Client: The target is the N-terminal domain of a bacterial resolvase: MFRAGLYARVSTDDQQTMPLQIRALREYTVRRGWMIALQVKEIGSGASERQLREKLLEAARRREIDVVLVWRLDRWGRSVADLLATLQELEHLGVGFVSLTEALDL

The starting nanobody, numbered sequentially along its chain, is: QVQLVESGGGLVRPGGSLRLSCAASGSISSINFAGWYRQAPGKQRELVARISSSGYTYYADSVKGRFTISRDNAKNAVYLQMNSLKPEDTAVYYCNARDFGRYPGEYWGQGTQVTVSS

Consultant: Every structure and outcome here comes from computation rather than measurement.

Client: The first trial is R98Y, in the binder's CDR3, where R98 forms a salt bridge with target D66. The swap would impair predicted recognition. True?

Consultant: True, and severely. No reliable binding pose emerges, probably because neutral tyrosine cannot replace the charge pairing.

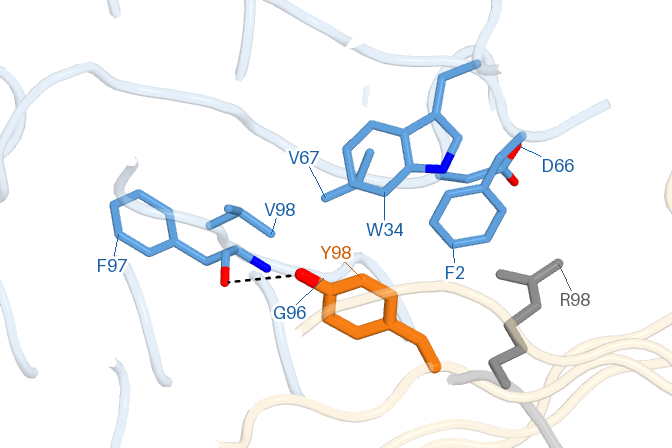
R98Y, with the old side chain gray, the new one orange, and target residues including F2 and D66 blue. Only one of the repeated predictions is pictured each time, with dashes for its possible hydrogen bonds; the text counts only contacts that most of the models share.

Client: In CDR2, Y56 rests against target E91 and H92, hydrogen bonding to the latter. Is predicted binding lost with Y56R?

Consultant: No, it's preserved. Arginine touches target Q88, E91 and H92 and forms a salt bridge with E91, which may offset losing the ring. The binder's G101 backbone also bonds to target R32. Without a gain, the starting design remains the template.

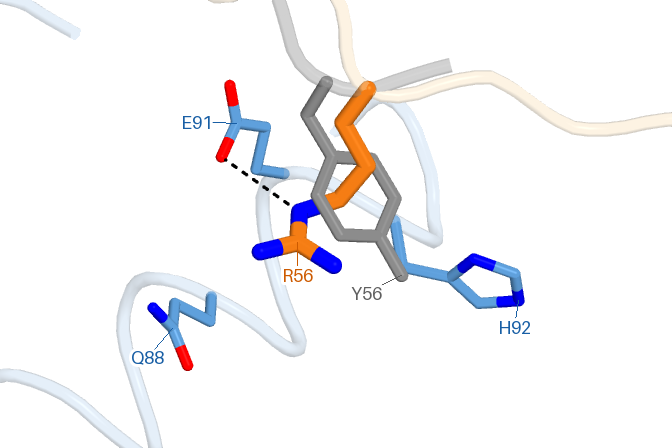
Y56R beside target Q88, E91 and H92.

Client: R50 in CDR2 hydrogen bonds to the target's H92 backbone and lies against G94. Is R50V harmful or helpful?

Consultant: Very harmful, apparently, with no convincing complex predicted. Valine is short and has no side-chain donor, so it presumably cannot engage that backbone.

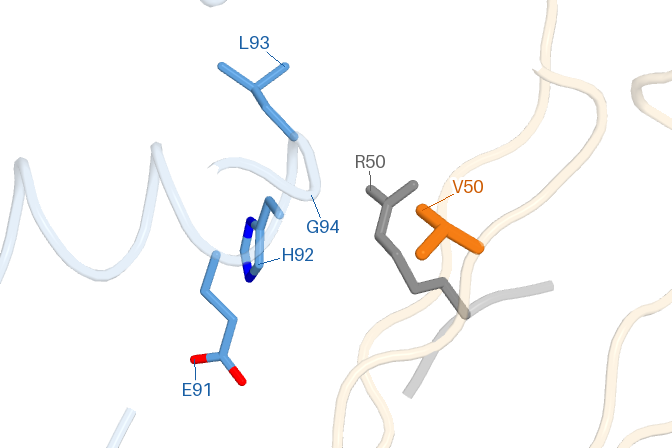
R50V near target H92, L93 and G94.

Client: F100 in CDR3 nestles against target F2, V67 and G96. With F100K, is binding tightened or loosened?

Consultant: Greatly loosened, by the look of the prediction. The binder finds no dependable placement, suggesting that this hydrophobic patch suits a ring far better than a charge.

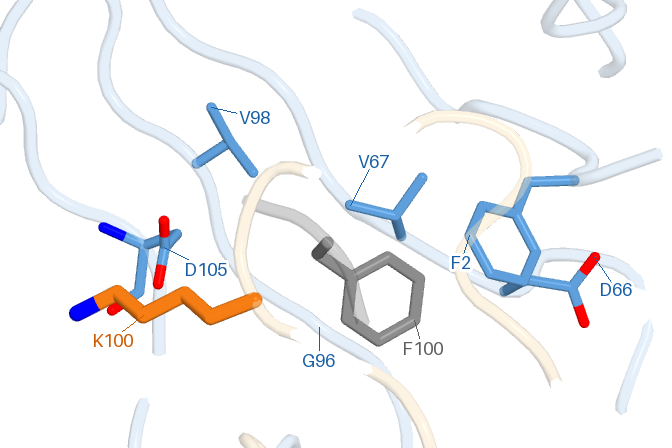
F100K laid onto the earlier pose, with target F2, V67 and G96.

Client: G105 in CDR3 only grazes target F2. G105W would impair recognition. True?

Consultant: True, predicted recognition falls sharply. There is no trustworthy pose to inspect, but tryptophan may simply be too bulky here.

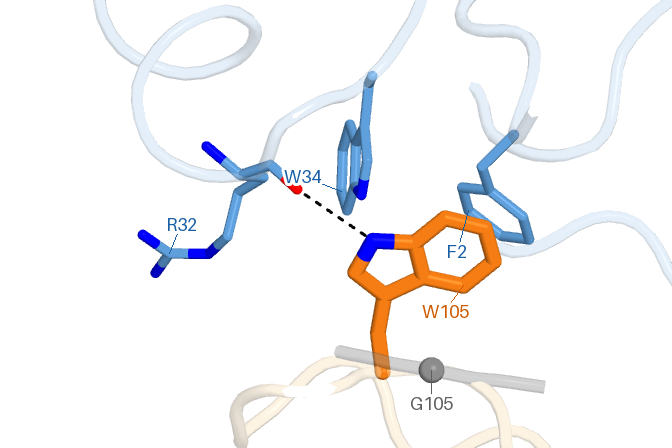
G105W with target F2, R32 and W34.

Client: Y103 in CDR3 has no consistent target contact. Is binding lost with Y103N?

Consultant: No, it's predicted to improve, and Y103N enters the template. Asparagine makes no consistent contact either, so the contacts leave this gain unexplained.

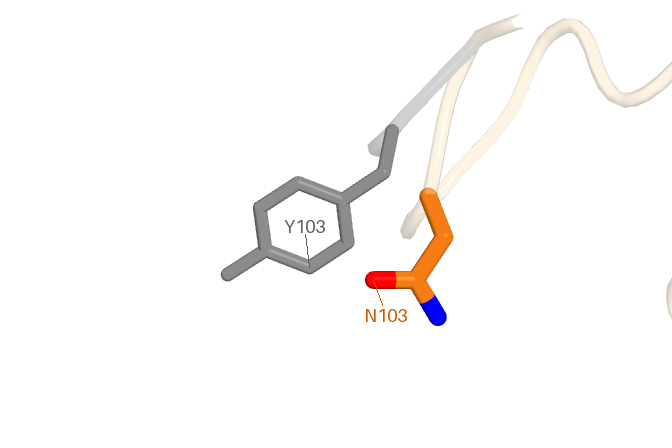
Y103N, with no target residue close enough to draw.

Client: D99 in CDR3 just brushes target F2. Is D99S harmful or helpful?

Consultant: Helpful, the predictions suggest, so it is carried forward too. Serine still only brushes F2, while binder R50 now sits near the like-charged target R63. Neither observation accounts for the improvement.

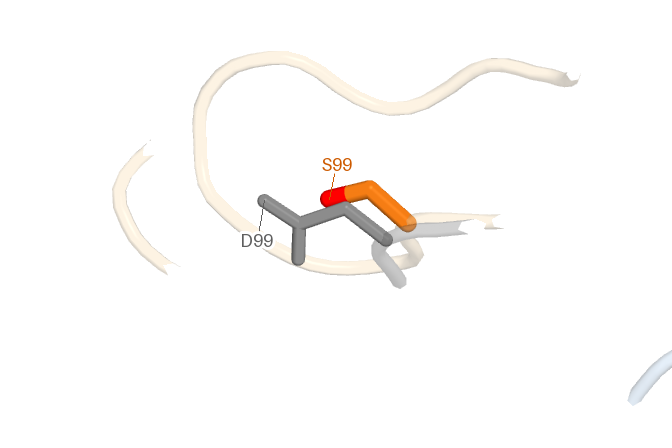
D99S, with no target residue within drawing range.

Client: R102 in CDR3 lacks a steady partner on the target. Does R102W tighten or loosen binding?

Consultant: Loosens it, as modelled. Tryptophan finds no partner either, and although binder Y56 gains a hydrogen bond to target H92, the cause of the decline is unclear.

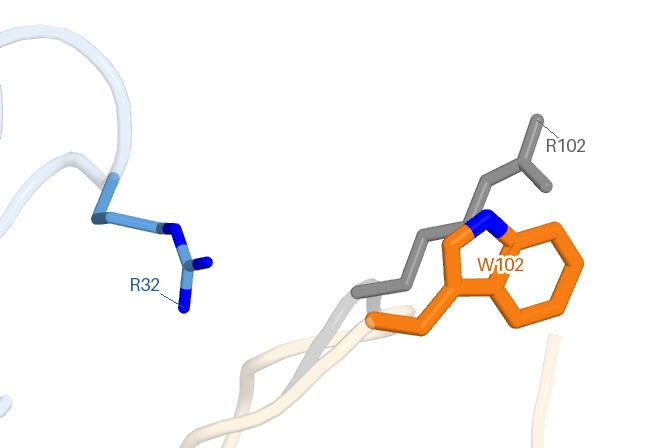
R102W near target R32.

Client: In this template, R98 touches target F2, pairs with D66 and hydrogen bonds to the G94 backbone. R98H would impair recognition. True?

Consultant: True, the predicted loss is large, and no credible pose remains. Histidine, like tyrosine, is mostly uncharged, pointing to a need for arginine's charge and reach.

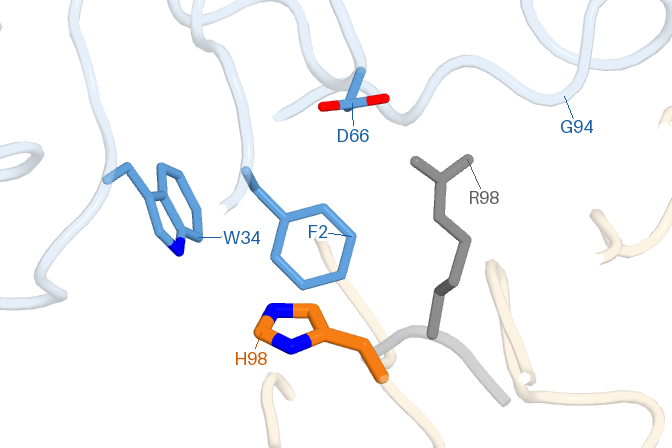
R98H with target F2, W34, D66 and G94.

Client: Back to G105, still skimming target F2. Is binding lost with G105H?

Consultant: No, computed binding improves, and the template takes G105H. Histidine itself only skims F2. Elsewhere, binder R50 shifts its hydrogen bond from the target's H92 backbone to that of L93, the binder's S54 backbone bonds to target E91, and binder Y56 bonds to target Q88. Binder N32 loses its bond to target D105, and R98 packs less against target D66. Perhaps histidine lets the interface resettle where the larger tryptophan cannot fit.

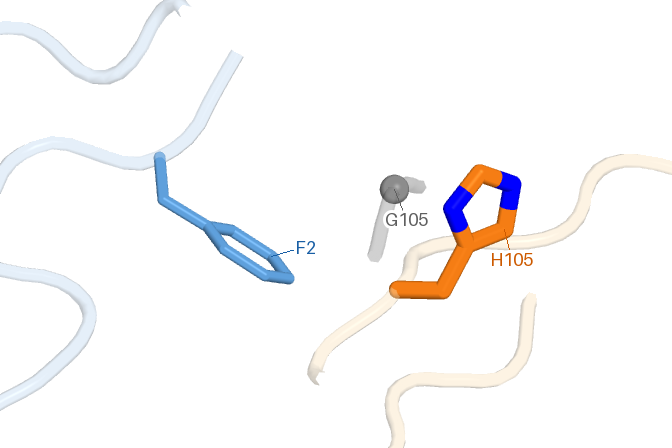
G105H beside target F2.

Client: S53 in CDR2 hydrogen bonds to target E91. Is S53I harmful or helpful?

Consultant: Neither, by prediction, so the template stands. Isoleucine makes only glancing contact with target E91 and L106. The lost bond may be dispensable because binder S52 and S54 also hold E91.

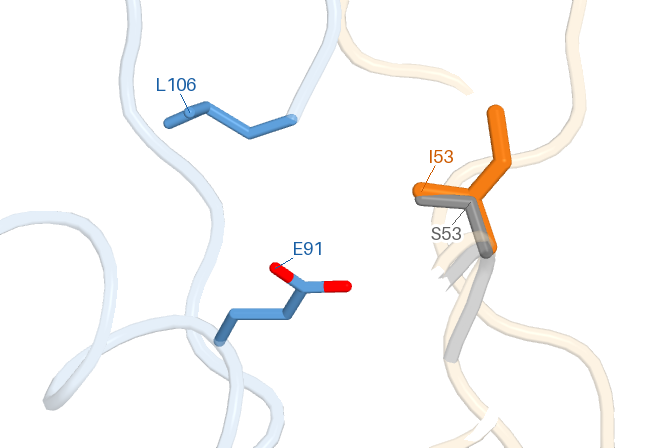
S53I with target E91 and L106.

Client: S29 in CDR1 makes no lasting target contact. With S29A, is binding tightened or loosened?

Consultant: Seemingly neither, in the model. Alanine makes none either, so the hydroxyl probably contributes little.

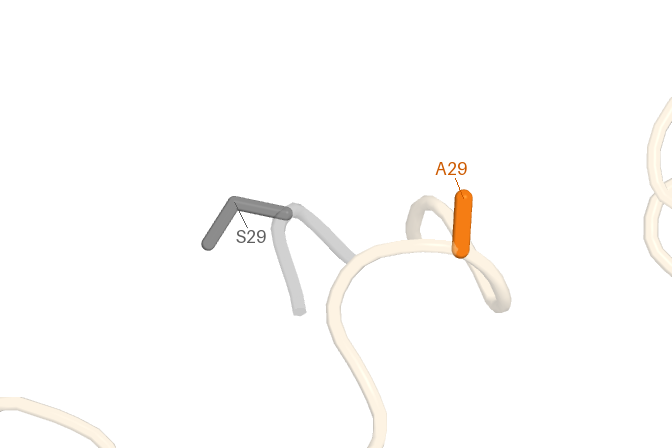
S29A, with the old binder laid onto the new pose and no target residue near enough to draw.

Client: F100 now lies against target F2, V67, G96 and V98. F100D would impair recognition. True?

Consultant: True, it is expected to suffer badly, and no clear pose forms. Both charges have now failed here, which suggests that the patch needs nonpolar cover.

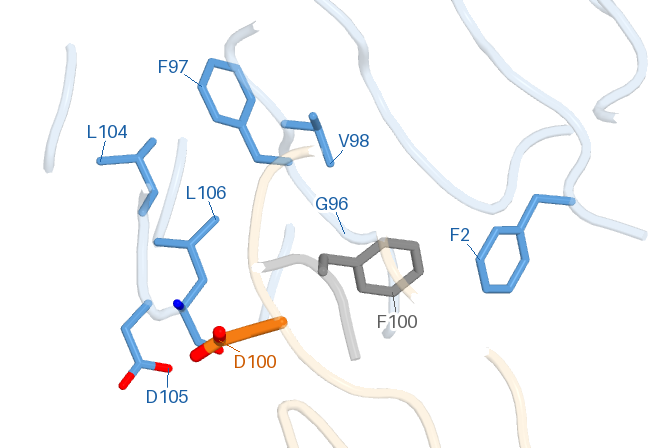
F100D laid onto the earlier pose, with target F2, G96 and V98.

Client: Y56 now touches target Q88, E91 and H92, with a hydrogen bond to Q88. Is binding lost with Y56Q?

Consultant: Yes, predicted binding declines. Glutamine keeps E91 and H92 but loses Q88, and binder R102 drops a contact it has acquired with target A103. Tyrosine and arginine, being larger, may span this helical surface better.

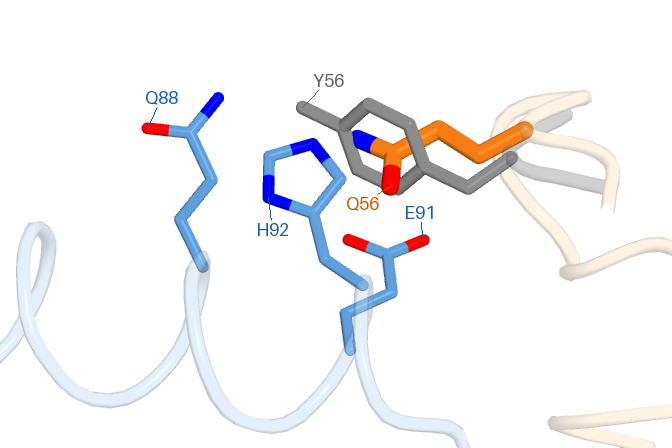
Y56Q against target Q88, E91 and H92.

Client: S30 in CDR1 has no regular target contact. Is S30D harmful or helpful?

Consultant: Neither, as computed. Aspartate stays unengaged too, which may be why it is tolerated. Binder Y58 gains a hydrogen bond to target R63, while R102 leaves target A103.

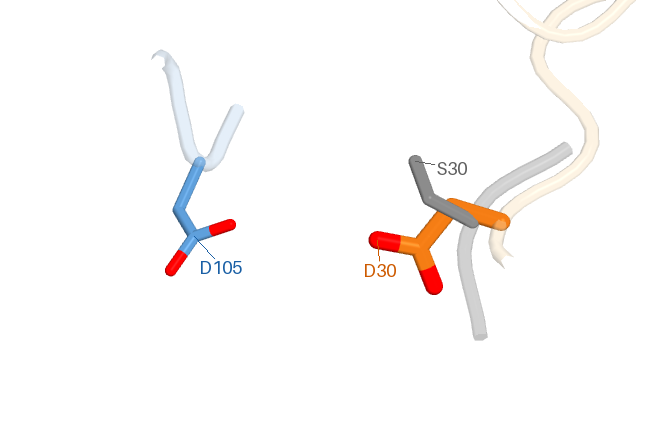
S30D near target D105.

Client: F33 in CDR1 sits on target E91, G94 and V95. Does F33H tighten or loosen binding?

Consultant: Loosens it greatly, going by the prediction. Histidine touches only G94, bonding to its backbone. Binder R50 loses target G94, and Y56 its bond to target Q88. Binder R98 gains contacts with target D66 and G94 but nears the target's positive R3. The smaller, polar ring probably covers this surface poorly.

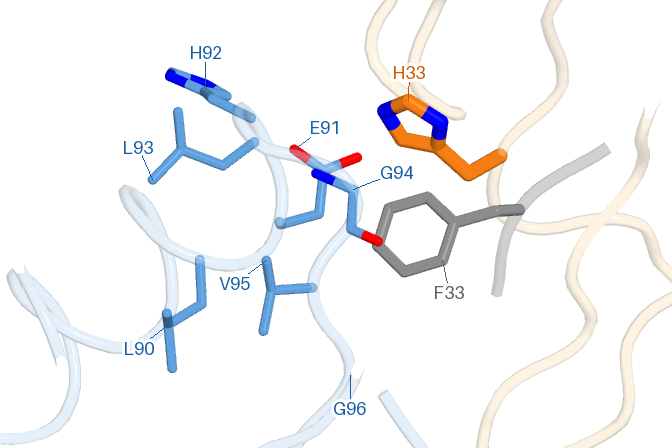
F33H with target E91, G94 and V95.

Client: G101 in CDR3 lightly touches target L104. G101K would impair recognition. True?

Consultant: Not true; predicted recognition stays steady, and the template is unchanged. Lysine forms a salt bridge with target D105, while binder R102 loses target A103. These may cancel, or the bridge may be worth little in water.

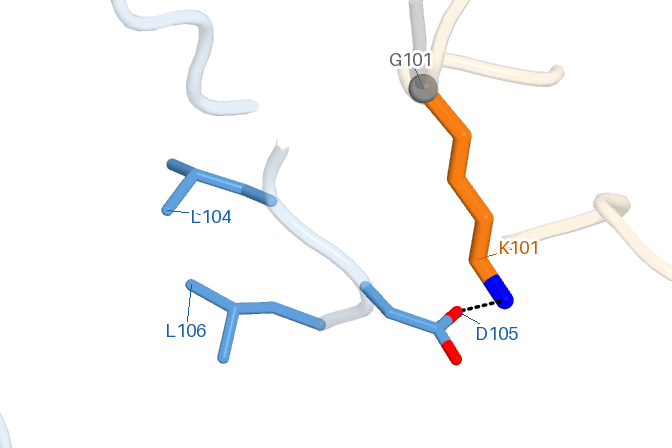
G101K beside target L104, D105 and L106.

Client: Returning to F33, on target E91, G94 and V95: is binding lost with F33Y?

Consultant: Yes, modelled binding declines, though less than with histidine. Tyrosine keeps those contacts and bonds to the V95 backbone, while binder R102 again loses target A103. Stripping water from the hydroxyl may cost more than the bond repays.

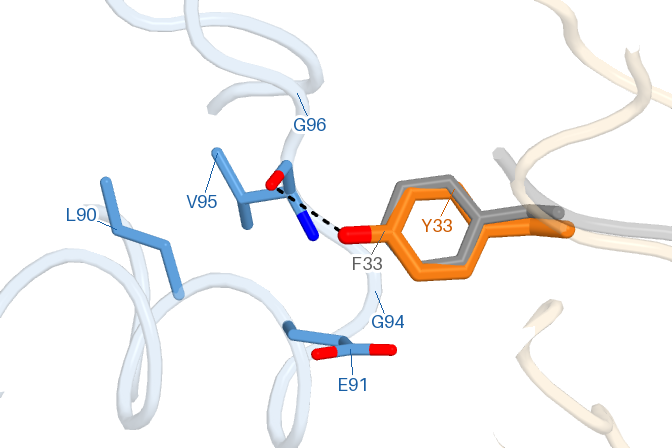
F33Y with target E91, G94 and V95.

Client: N32 in CDR1 now only grazes target L106. Is N32G harmful or helpful?

Consultant: Very harmful, the prediction says. Glycine has no stable contact. Target R63 gains a bond from binder Y58 and is no longer near binder R50, and R102 leaves target A103. That hardly explains such a drop; glycine might make the loop carrying F33 too flexible.

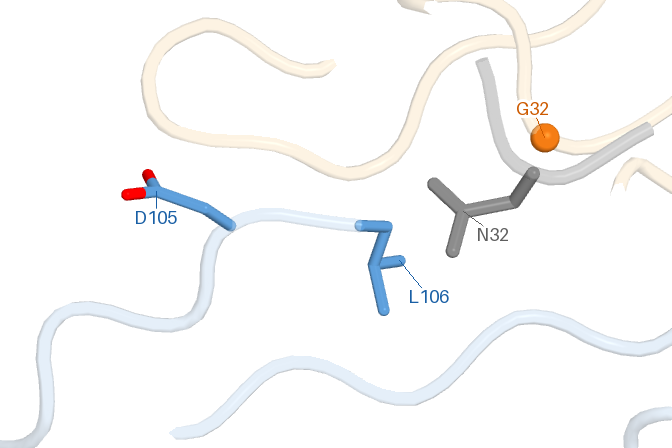
N32G near target D105 and L106.

Client: Which design comes out best overall?

Consultant: The one carrying Y103N/D99S/G105H. It is predicted to bind far better than the start, with a confidently modelled interface: QVQLVESGGGLVRPGGSLRLSCAASGSISSINFAGWYRQAPGKQRELVARISSSGYTYYADSVKGRFTISRDNAKNAVYLQMNSLKPEDTAVYYCNARSFGRNPHEYWGQGTQVTVSS

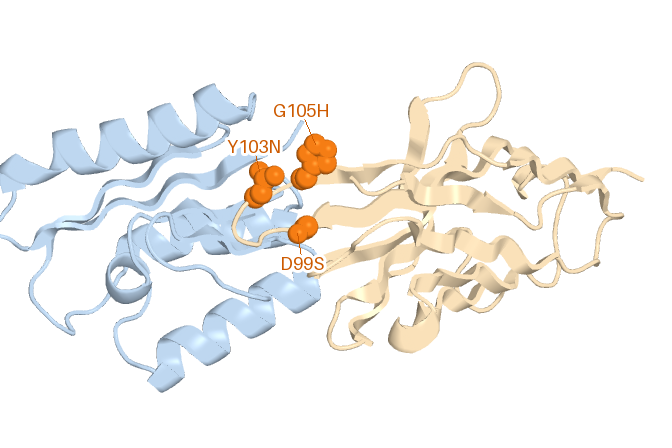
The final complex, with the target pale blue, the binder pale orange and the Y103N/D99S/G105H side chains as orange spheres.

Client: What does this target want from a binder?

Consultant: The predictions favor nonpolar rings at binder positions 33 and 100: F33 over target E91, G94 and V95, and F100 over target F2, V67, G96 and V98. They favor arginine at 98 to pair with target D66, and at 50 to reach the target backbone around H92 and L93. CDR2 serines supply hydrogen bonds to target E91, while position 56 suits a large side chain, tyrosine or arginine, along that helix.

They also favor keeping binder N32, along with S99, N103 and H105, CDR3 residues that help with little or no direct contact. They argue against charge at 100, polar rings at 33, glutamine at 56, glycine at 32, tryptophan at 102 or 105, and replacing R50 or R98. An extra hydrogen bond or salt bridge does not by itself ensure better predicted binding.